The target was a flavin reductase from Chloroflexota, possibly a single domain of the protein.

Target sequence: MSNIPYSTGCFPLHLALLSCGENFHPLGYWTVIGKEPFRFLVSVGLGNYTLKLLRQHNEAALHFFPWNAREWVVRSGYISGRDVSKASRFNLNLVAAEKLQATKLVDGFENAYECVVLSEVKSISVDHAQFALEVVAAHENVPAEKCDPILFFTQKNFINLRGEQWTFKR

Starting minibinder: MSKAAKNIIKQYEKTVEEAKKEGKSNPEVVQAAQETLNDLIQKYVEAGEVDDEEADEVEEAFREMLYKLQQ

Computed backbone of the complex, before any changes:
Amino acid sequence: MSNIPYSTGCFPLHLALLSCGENFHPLGYWTVIGKEPFRFLVSVGLGNYTLKLLRQHNEAALHFFPWNAREWVVRSGYISGRDVSKASRFNLNLVAAEKLQATKLVDGFENAYECVVLSEVKSISVDHAQFALEVVAAHENVPAEKCDPILFFTQKNFINLRGEQWTFKR
Amino acid sequence: MSKAAKNIIKQYEKTVEEAKKEGKSNPEVVQAAQETLNDLIQKYVEAGEVDDEEADEVEEAFREMLYKLQQ
């Protein structure tokens, strides 16, 4: 029984960028699920090409970009990486990972975490797949109190820590 | 809603029907329908046949369909 429709009263969410292979997309549905070892849970839409890559490569990188990157970060979620290079499309540099074999990092992040997939969580959602990730390398260029995060506020609305709002349009 | 936008809805509804006839699980039905939605929206928006507001309406219709499927 599904009694309550989806809503965004639990927002804002700190928008991340999830990369796998050379593809990437913005990700709002993630959380820390362990400190020692350092682990995330991520939730990826079932129609997202990244899902196929996660199942193929069993690795991913989670990045956090500053507010001024919001245009390309958000837009990357509206273009499939199946048939296009998003890095070329957005004129971005992909840089080699320290630990990951197939997955690149997208240059320009404040902080990034290279992860291996521990497991895909069995059938707890009908519209997303969930993956437990363990951090194997950390790239922390900006201390937390200095970060300038992109906060996902509602469907296509974003806010920063200064209260500036922005609406994405395709 | 334009004819192009209505066509996207018809196509992913057809995908749902076909996946159900094949005996696929609810997540498998949703995955196939979402892939259809994502591919068609991108195609029609890039071609200028569906604008930003119509794409949002199509996505909302999809979420309403998912809600109803789980009733």

Every structure and every effect on binding described here was predicted computationally, and none was measured.

## Step 1: position 27

With p.Pro27Arg, the design was expected to be a stronger binder, and it became the running best. Pro27, in the binder's second helix, had only grazed the target's Leu46, Ser125 and Val126. Arginine lay against Leu46 and hydrogen-bonded to the backbone of Ser125 and His128, although it came near the target's similarly charged Arg55. A longer side chain reaching these loops, or simply the removal of proline from a helix, may have helped.

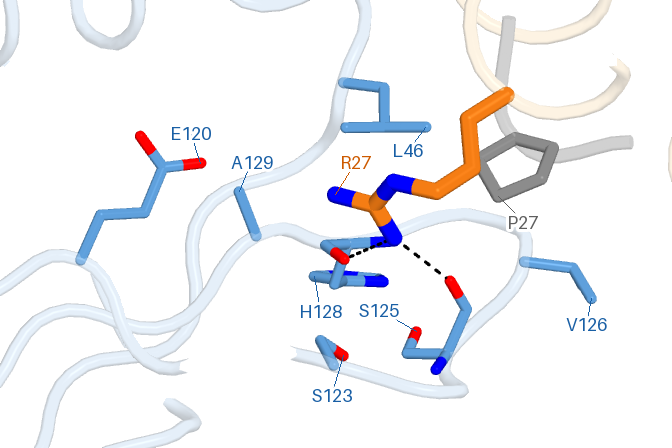
The p.Pro27Arg mutation near Leu46, Ser125 and His128, with the old side chain gray, the new one orange and target residues blue. Only one of the repeated predictions is pictured each time, with dashes for its possible hydrogen bonds; the text counts only contacts that most of the models share.

## Step 2: position 7

The p.Asn7Glu variant was expected to bind about as well as the running best and was not kept. Neither side chain at this first-helix position made a lasting contact with the target.

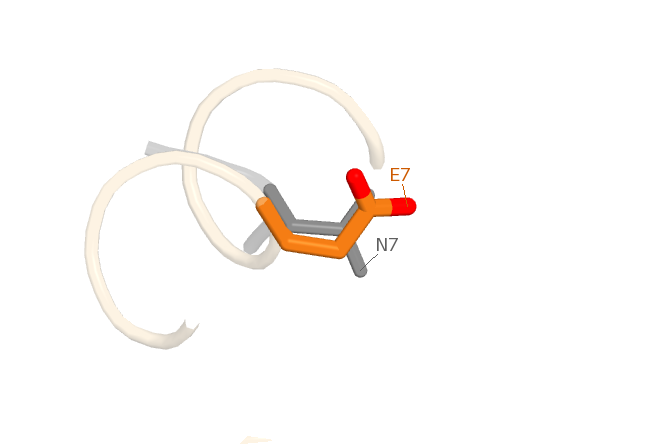
The p.Asn7Glu site, with no target residue near enough to draw.

## Step 3: position 22

Introducing p.Glu22Ala left predicted binding essentially unchanged, so the running best stood. This first-helix position was also off the interface, with either glutamate or alanine.

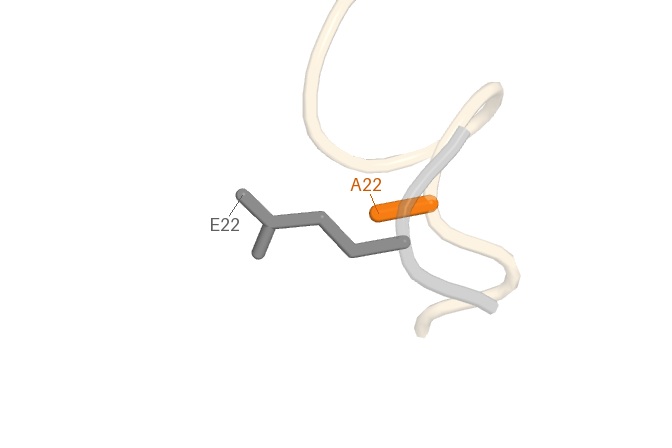
The p.Glu22Ala site, with no target residue within drawing range.

## Step 4: positions 31, 35 and 46

The combination p.Gln31Met/p.Glu35His/p.Glu46Met, all in the second helix, was expected to be a much weaker binder and was dropped. Met31 touched the target's Leu46 as glutamine had, and His35 stayed against the target's Gly47, adding a hydrogen bond to its backbone. Replacing the binder's Glu46 removed a salt bridge to the target's Arg89 and put nothing in its place. That loss was a plausible cause, but the mutations were not separated.

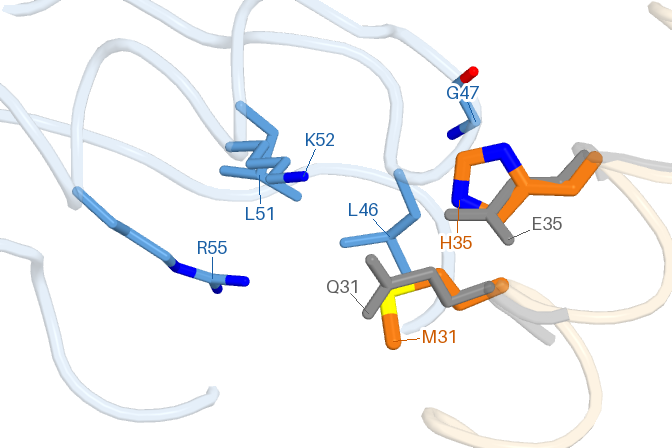
The p.Gln31Met and p.Glu35His mutations beside the target's Leu46 and Gly47.

## Step 5: position 35

A stronger binder was expected from p.Glu35Ile, which joined the running best. Glutamate had rested against the target's Gly47 without a salt bridge, and isoleucine occupied the same spot. Glycine leaves the backbone exposed, and a compact nonpolar group probably covered it at less cost than a charge that prefers water. Nearby, the binder's Gln31 gained a hydrogen bond to the backbone of the target's Leu46, while the binder's Asn38 lost its bond to Gly47.

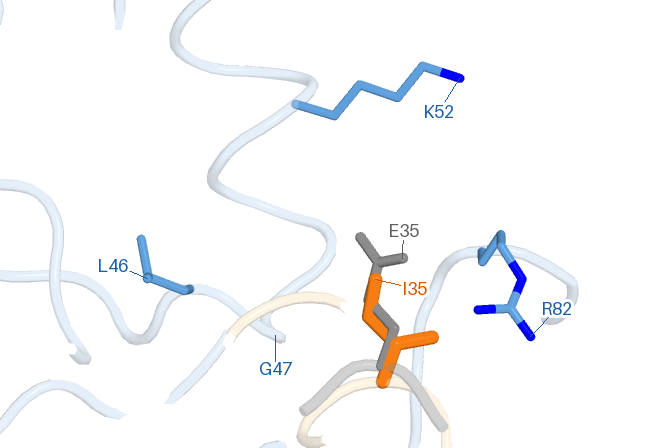
The p.Glu35Ile mutation with the target's Leu46, Gly47, Lys52 and Arg82.

## Step 6: position 52

The p.Asp52Glu variant was expected to be a weaker binder and was set aside. Asp52, in the third helix, had formed salt bridges with the target's Lys156 and Arg170. Glutamate kept the Lys156 pairing, the contact with Lys169 and Arg170, and a hydrogen bond to the Arg170 backbone, but lost the salt bridge to Arg170. The extra methylene probably misplaced the carboxylate, and a new contact between the binder's Val30 and the target's Leu46 did not compensate.

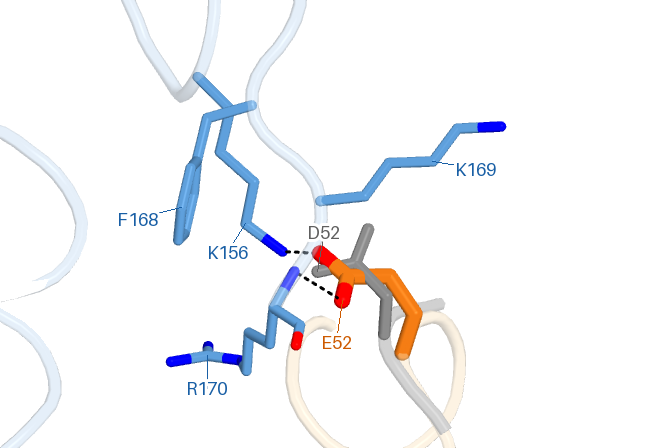
The p.Asp52Glu mutation among the target's Lys156, Lys169 and Arg170.

## Step 7: positions 42, 55 and 59

Together, p.Gln42Met/p.Ala55Asn/p.Glu59Asp gave what was expected to be a far weaker binder, and they were discarded. In the second helix, Met42 spread across the target's Tyr78, Ile79 and Ser80 but gave up glutamine's hydrogen bond to the Ser80 backbone. In the third, Asn55 only brushed the target's Arg170, where alanine had sat snugly, and the shorter Asp59 lost glutamate's salt bridge to it. The binder's Asp56 also lost that arginine. Despite some new contacts elsewhere, this loosening may have been costly, though no single mutation could be blamed.

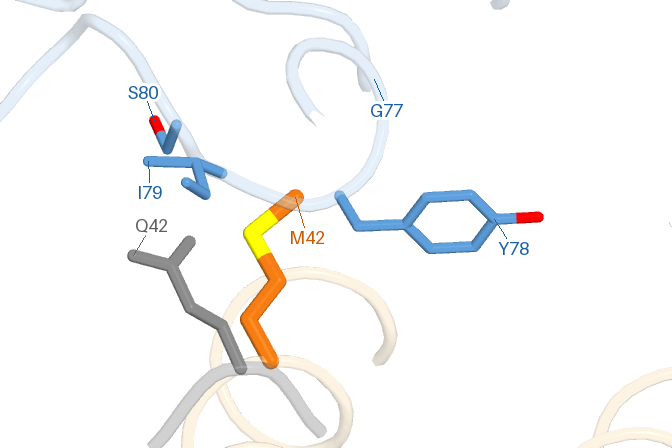
The p.Gln42Met mutation beside the target's Tyr78, Ile79 and Ser80.

## Step 8: positions 42, 52 and 59

The p.Gln42Met/p.Asp52Glu/p.Glu59Ile variant was expected to be a much weaker binder and went no further. It could not be placed reliably on the target, so its contacts were unknown. The mutations removed the amide that bonded to the target's Ser80 and altered acidic residues that paired with its Arg170. Only p.Asp52Glu had been tried alone, with a smaller predicted loss.

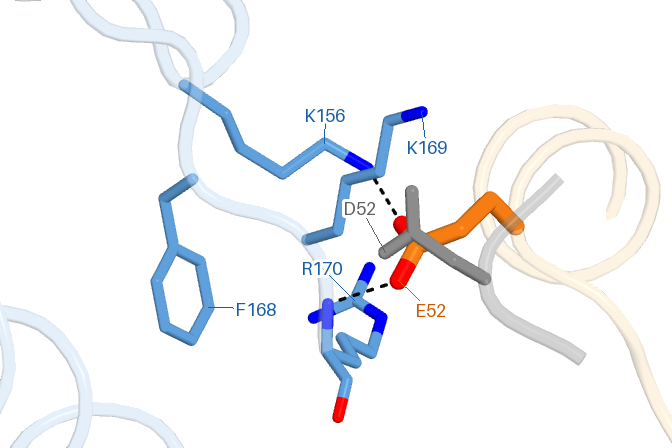
The p.Asp52Glu mutation shown with the target's Lys156, Lys169 and Arg170.

## Step 9: position 35

With p.Ile35Trp, a weaker binder was expected, and isoleucine stayed. Tryptophan kept the contact with the target's Gly47 and reached its Tyr49, while the binder's Asn38 regained its hydrogen bond to Gly47. These added contacts did not explain the decline; the large ring may simply have fitted the loop less well.

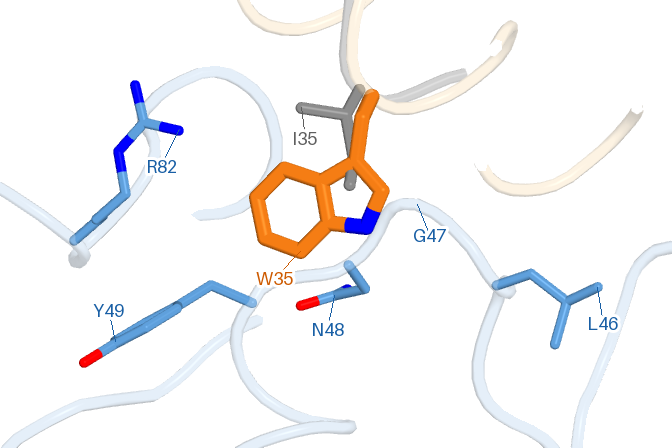
The p.Ile35Trp mutation near the target's Gly47 and Tyr49.

## Step 10: position 31

The single mutation p.Gln31Asp was expected to make a far weaker binder and was not adopted. Gln31 had lain against the target's Leu46 and hydrogen-bonded to its backbone, whereas the variant had no trustworthy bound arrangement. Aspartate is shorter, lacks the amide's hydrogen-bond donor and would bring a charge beside a leucine, any of which could have mattered.

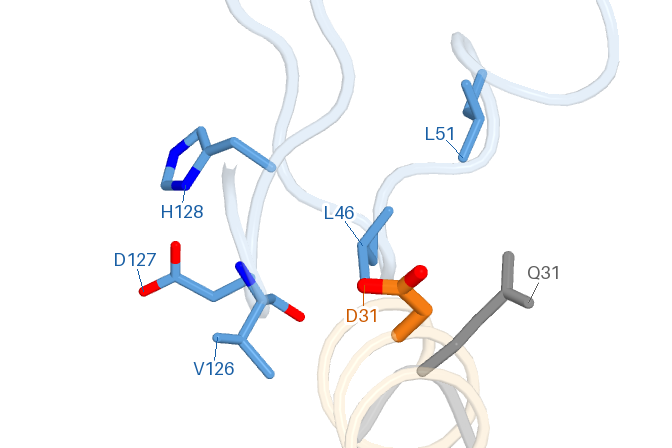
The p.Gln31Asp variant laid onto the earlier design's pose, near the target's Leu46, Leu51 and Asp127.

## Step 11: position 27

The charge reversal p.Arg27Glu was expected to be a comparable binder, and arginine was retained. In the running best, Arg27 hydrogen-bonded to the target's Ser123 and to the backbone of Ser125 and His128. Glutamate lost those bonds but still touched the target's Leu46, and it formed a salt bridge with Arg55 while approaching the like-charged Glu120. Each residue thus balanced attraction against repulsion, suggesting that the gain over proline did not depend on a positive charge.

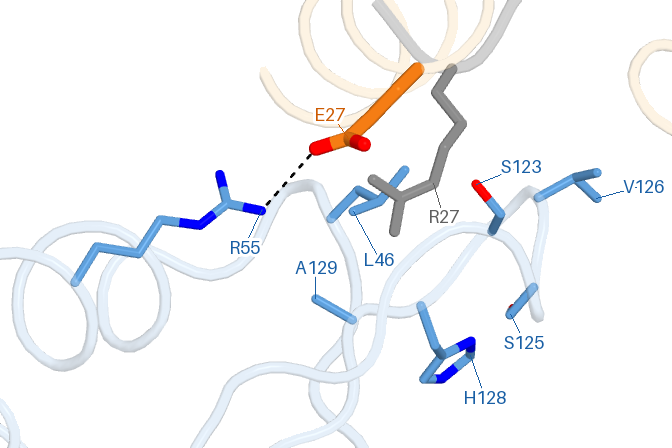
The p.Arg27Glu mutation with the target's Leu46, Arg55, Ser123, Ser125 and His128.

## Step 12: position 55

The design carrying p.Ala55Glu was expected to be a much weaker binder and was dropped. Alanine had sat against the target's Arg170, and glutamate kept that contact while adding salt bridges to Lys156 and Arg170. However, the binder's Gln42, Glu46 and Asp52 lost their contacts with the target's Ile79, Arg89 and Lys169, respectively. The larger side chain probably shifted the binder, costing more along the interface than it gained locally.

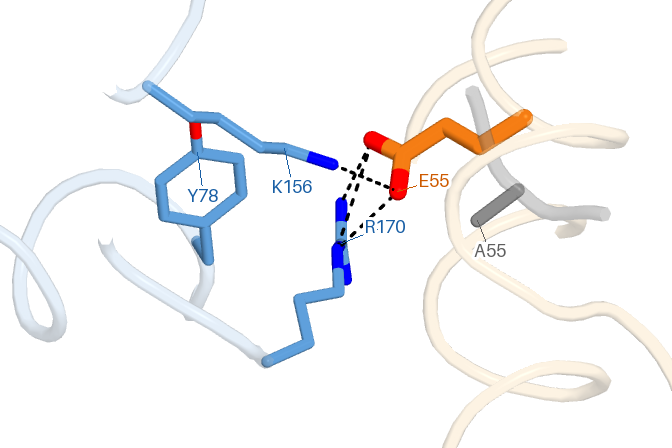
The p.Ala55Glu mutation near the target's Tyr78, Lys156 and Arg170.

## Step 13: positions 26, 34 and 67

The combination p.Asn26Leu/p.Gln34Met/p.Tyr67Arg was expected to be a stronger binder and became the running best. In the second helix, Leu26 settled against the target's Val126, which asparagine had only skimmed. Gln34 had by now retained just a marginal contact with the target's Gly47, whereas methionine lay against Leu46 and Asp127. In the third helix, Arg67 gave up tyrosine's contact and backbone hydrogen bond with the target's Asn3. Better nonpolar coverage of Leu46 and Val126 was a likely explanation, but the individual contributions remained unknown.

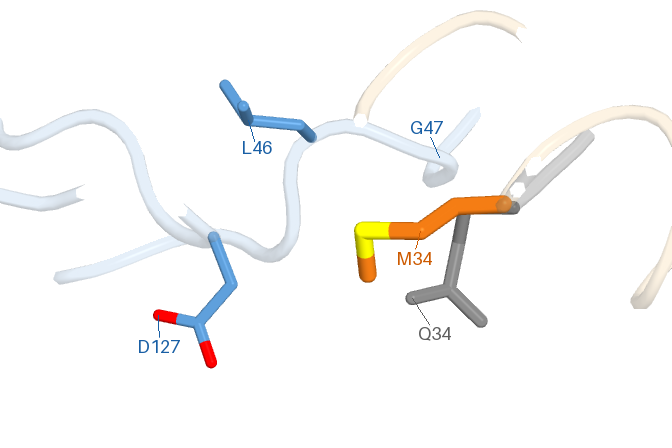
The p.Gln34Met mutation beside the target's Leu46, Gly47 and Asp127.

## Step 14: position 63

No real change in binding was expected from p.Arg63Lys, and it was not carried forward. Arg63, in the third helix, had scarcely reached the target's Gln155, and lysine made no persistent contact. The binder's Asp52 gained a backbone hydrogen bond to the target's Arg170, with no evident benefit.

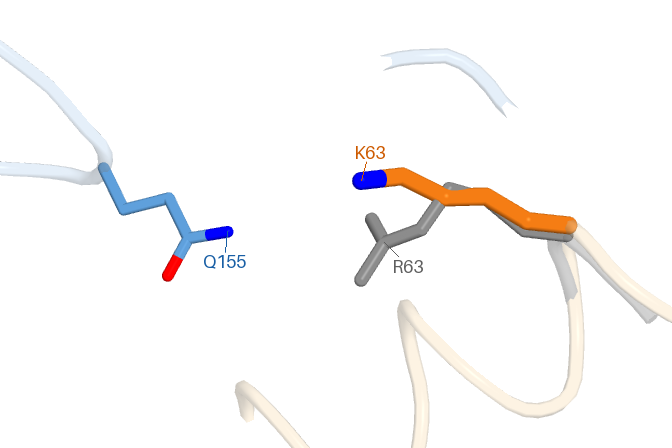
The p.Arg63Lys mutation near the target's Gln155.

## Step 15: positions 30, 31 and 34

A far weaker binder was expected from p.Val30Tyr/p.Gln31Met/p.Met34Tyr, so the running best stood. The original residues had together covered the target's Leu46, Val126 and Asp127, but the variant's position on the target was too uncertain to assign contacts. The tyrosines may have crowded this patch, and methionine could not replace the Gln31 hydrogen bond; these effects could not be told apart.

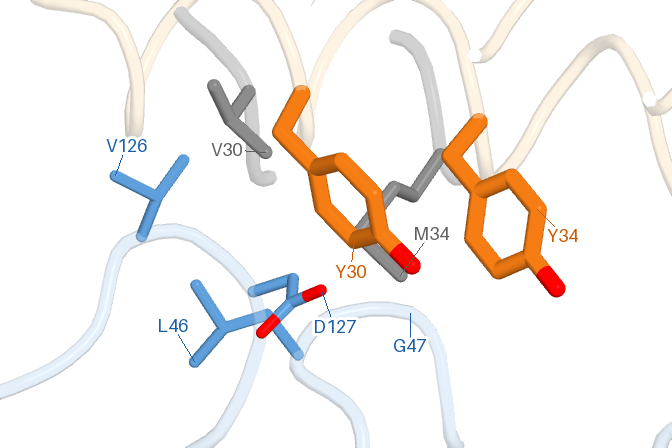
The p.Val30Tyr and p.Met34Tyr mutations shown with the target's Leu46, Val126 and Asp127.

## Step 16: positions 31, 34 and 35

The p.Gln31Leu/p.Met34Phe/p.Ile35Thr variant was expected to be a much weaker binder and was not kept. Leu31 touched the target's Leu46 without glutamine's hydrogen bond, Phe34 retained Asp127 but lost Leu46, and Thr35 fell away from Gly47. Farther off, the binder's Gln42 and Asp52 no longer lay against the target's Ile79 and Arg170, respectively. The set probably unseated the second helix, though no mutation was isolated.

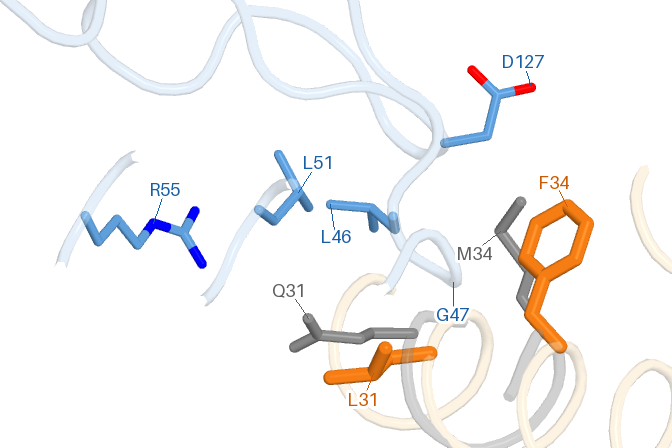
The p.Gln31Leu and p.Met34Phe mutations near the target's Leu46, Gly47 and Asp127.

## What the target wants

The best design overall came from step 13 and carried p.Asn26Leu/p.Pro27Arg/p.Gln34Met/p.Glu35Ile/p.Tyr67Arg. Its interface was predicted with confidence, and it was expected to be a far stronger binder than the starting design.

Final sequence: MSKAAKNIIKQYEKTVEEAKKEGKSLREVVQAAMITLNDLIQKYVEAGEVDDEEADEVEEAFREMLRKLQQ

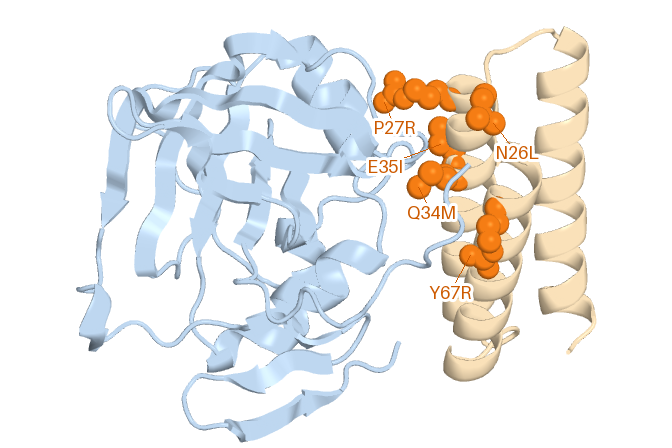
The final complex, with the target pale blue, the binder pale orange and side chains that differ from the start as orange spheres.

The predictions favored moderately sized nonpolar residues along the binder's second helix, with Leu26, Val30, Met34 and Ile35 covering the target's Val126, Asp127, Leu46 and Gly47. Only Ile35 among these was tested alone. Position 27 accepted a long side chain of either charge. Every variant replacing Gln31 or Gln42, whose amides bonded to the target's backbone at Leu46 and Ser80, fared much worse, although only p.Gln31Asp was an isolated change.

The target's basic residues were met by the binder's acids: Arg82 by Asp39, Arg89 by Glu46, and the Lys156 and Arg170 patch by Asp52, Asp56 and Glu59. Here the predictions favored aspartate over glutamate at 52 and a small residue at 55, while positions 7, 22 and 63 tolerated the changes tried. They argued against a short acid at 31, tryptophan at 35 and, less certainly, aromatics at 30 and 34, and against gaining a local salt bridge at the expense of the fit along the rest of the interface.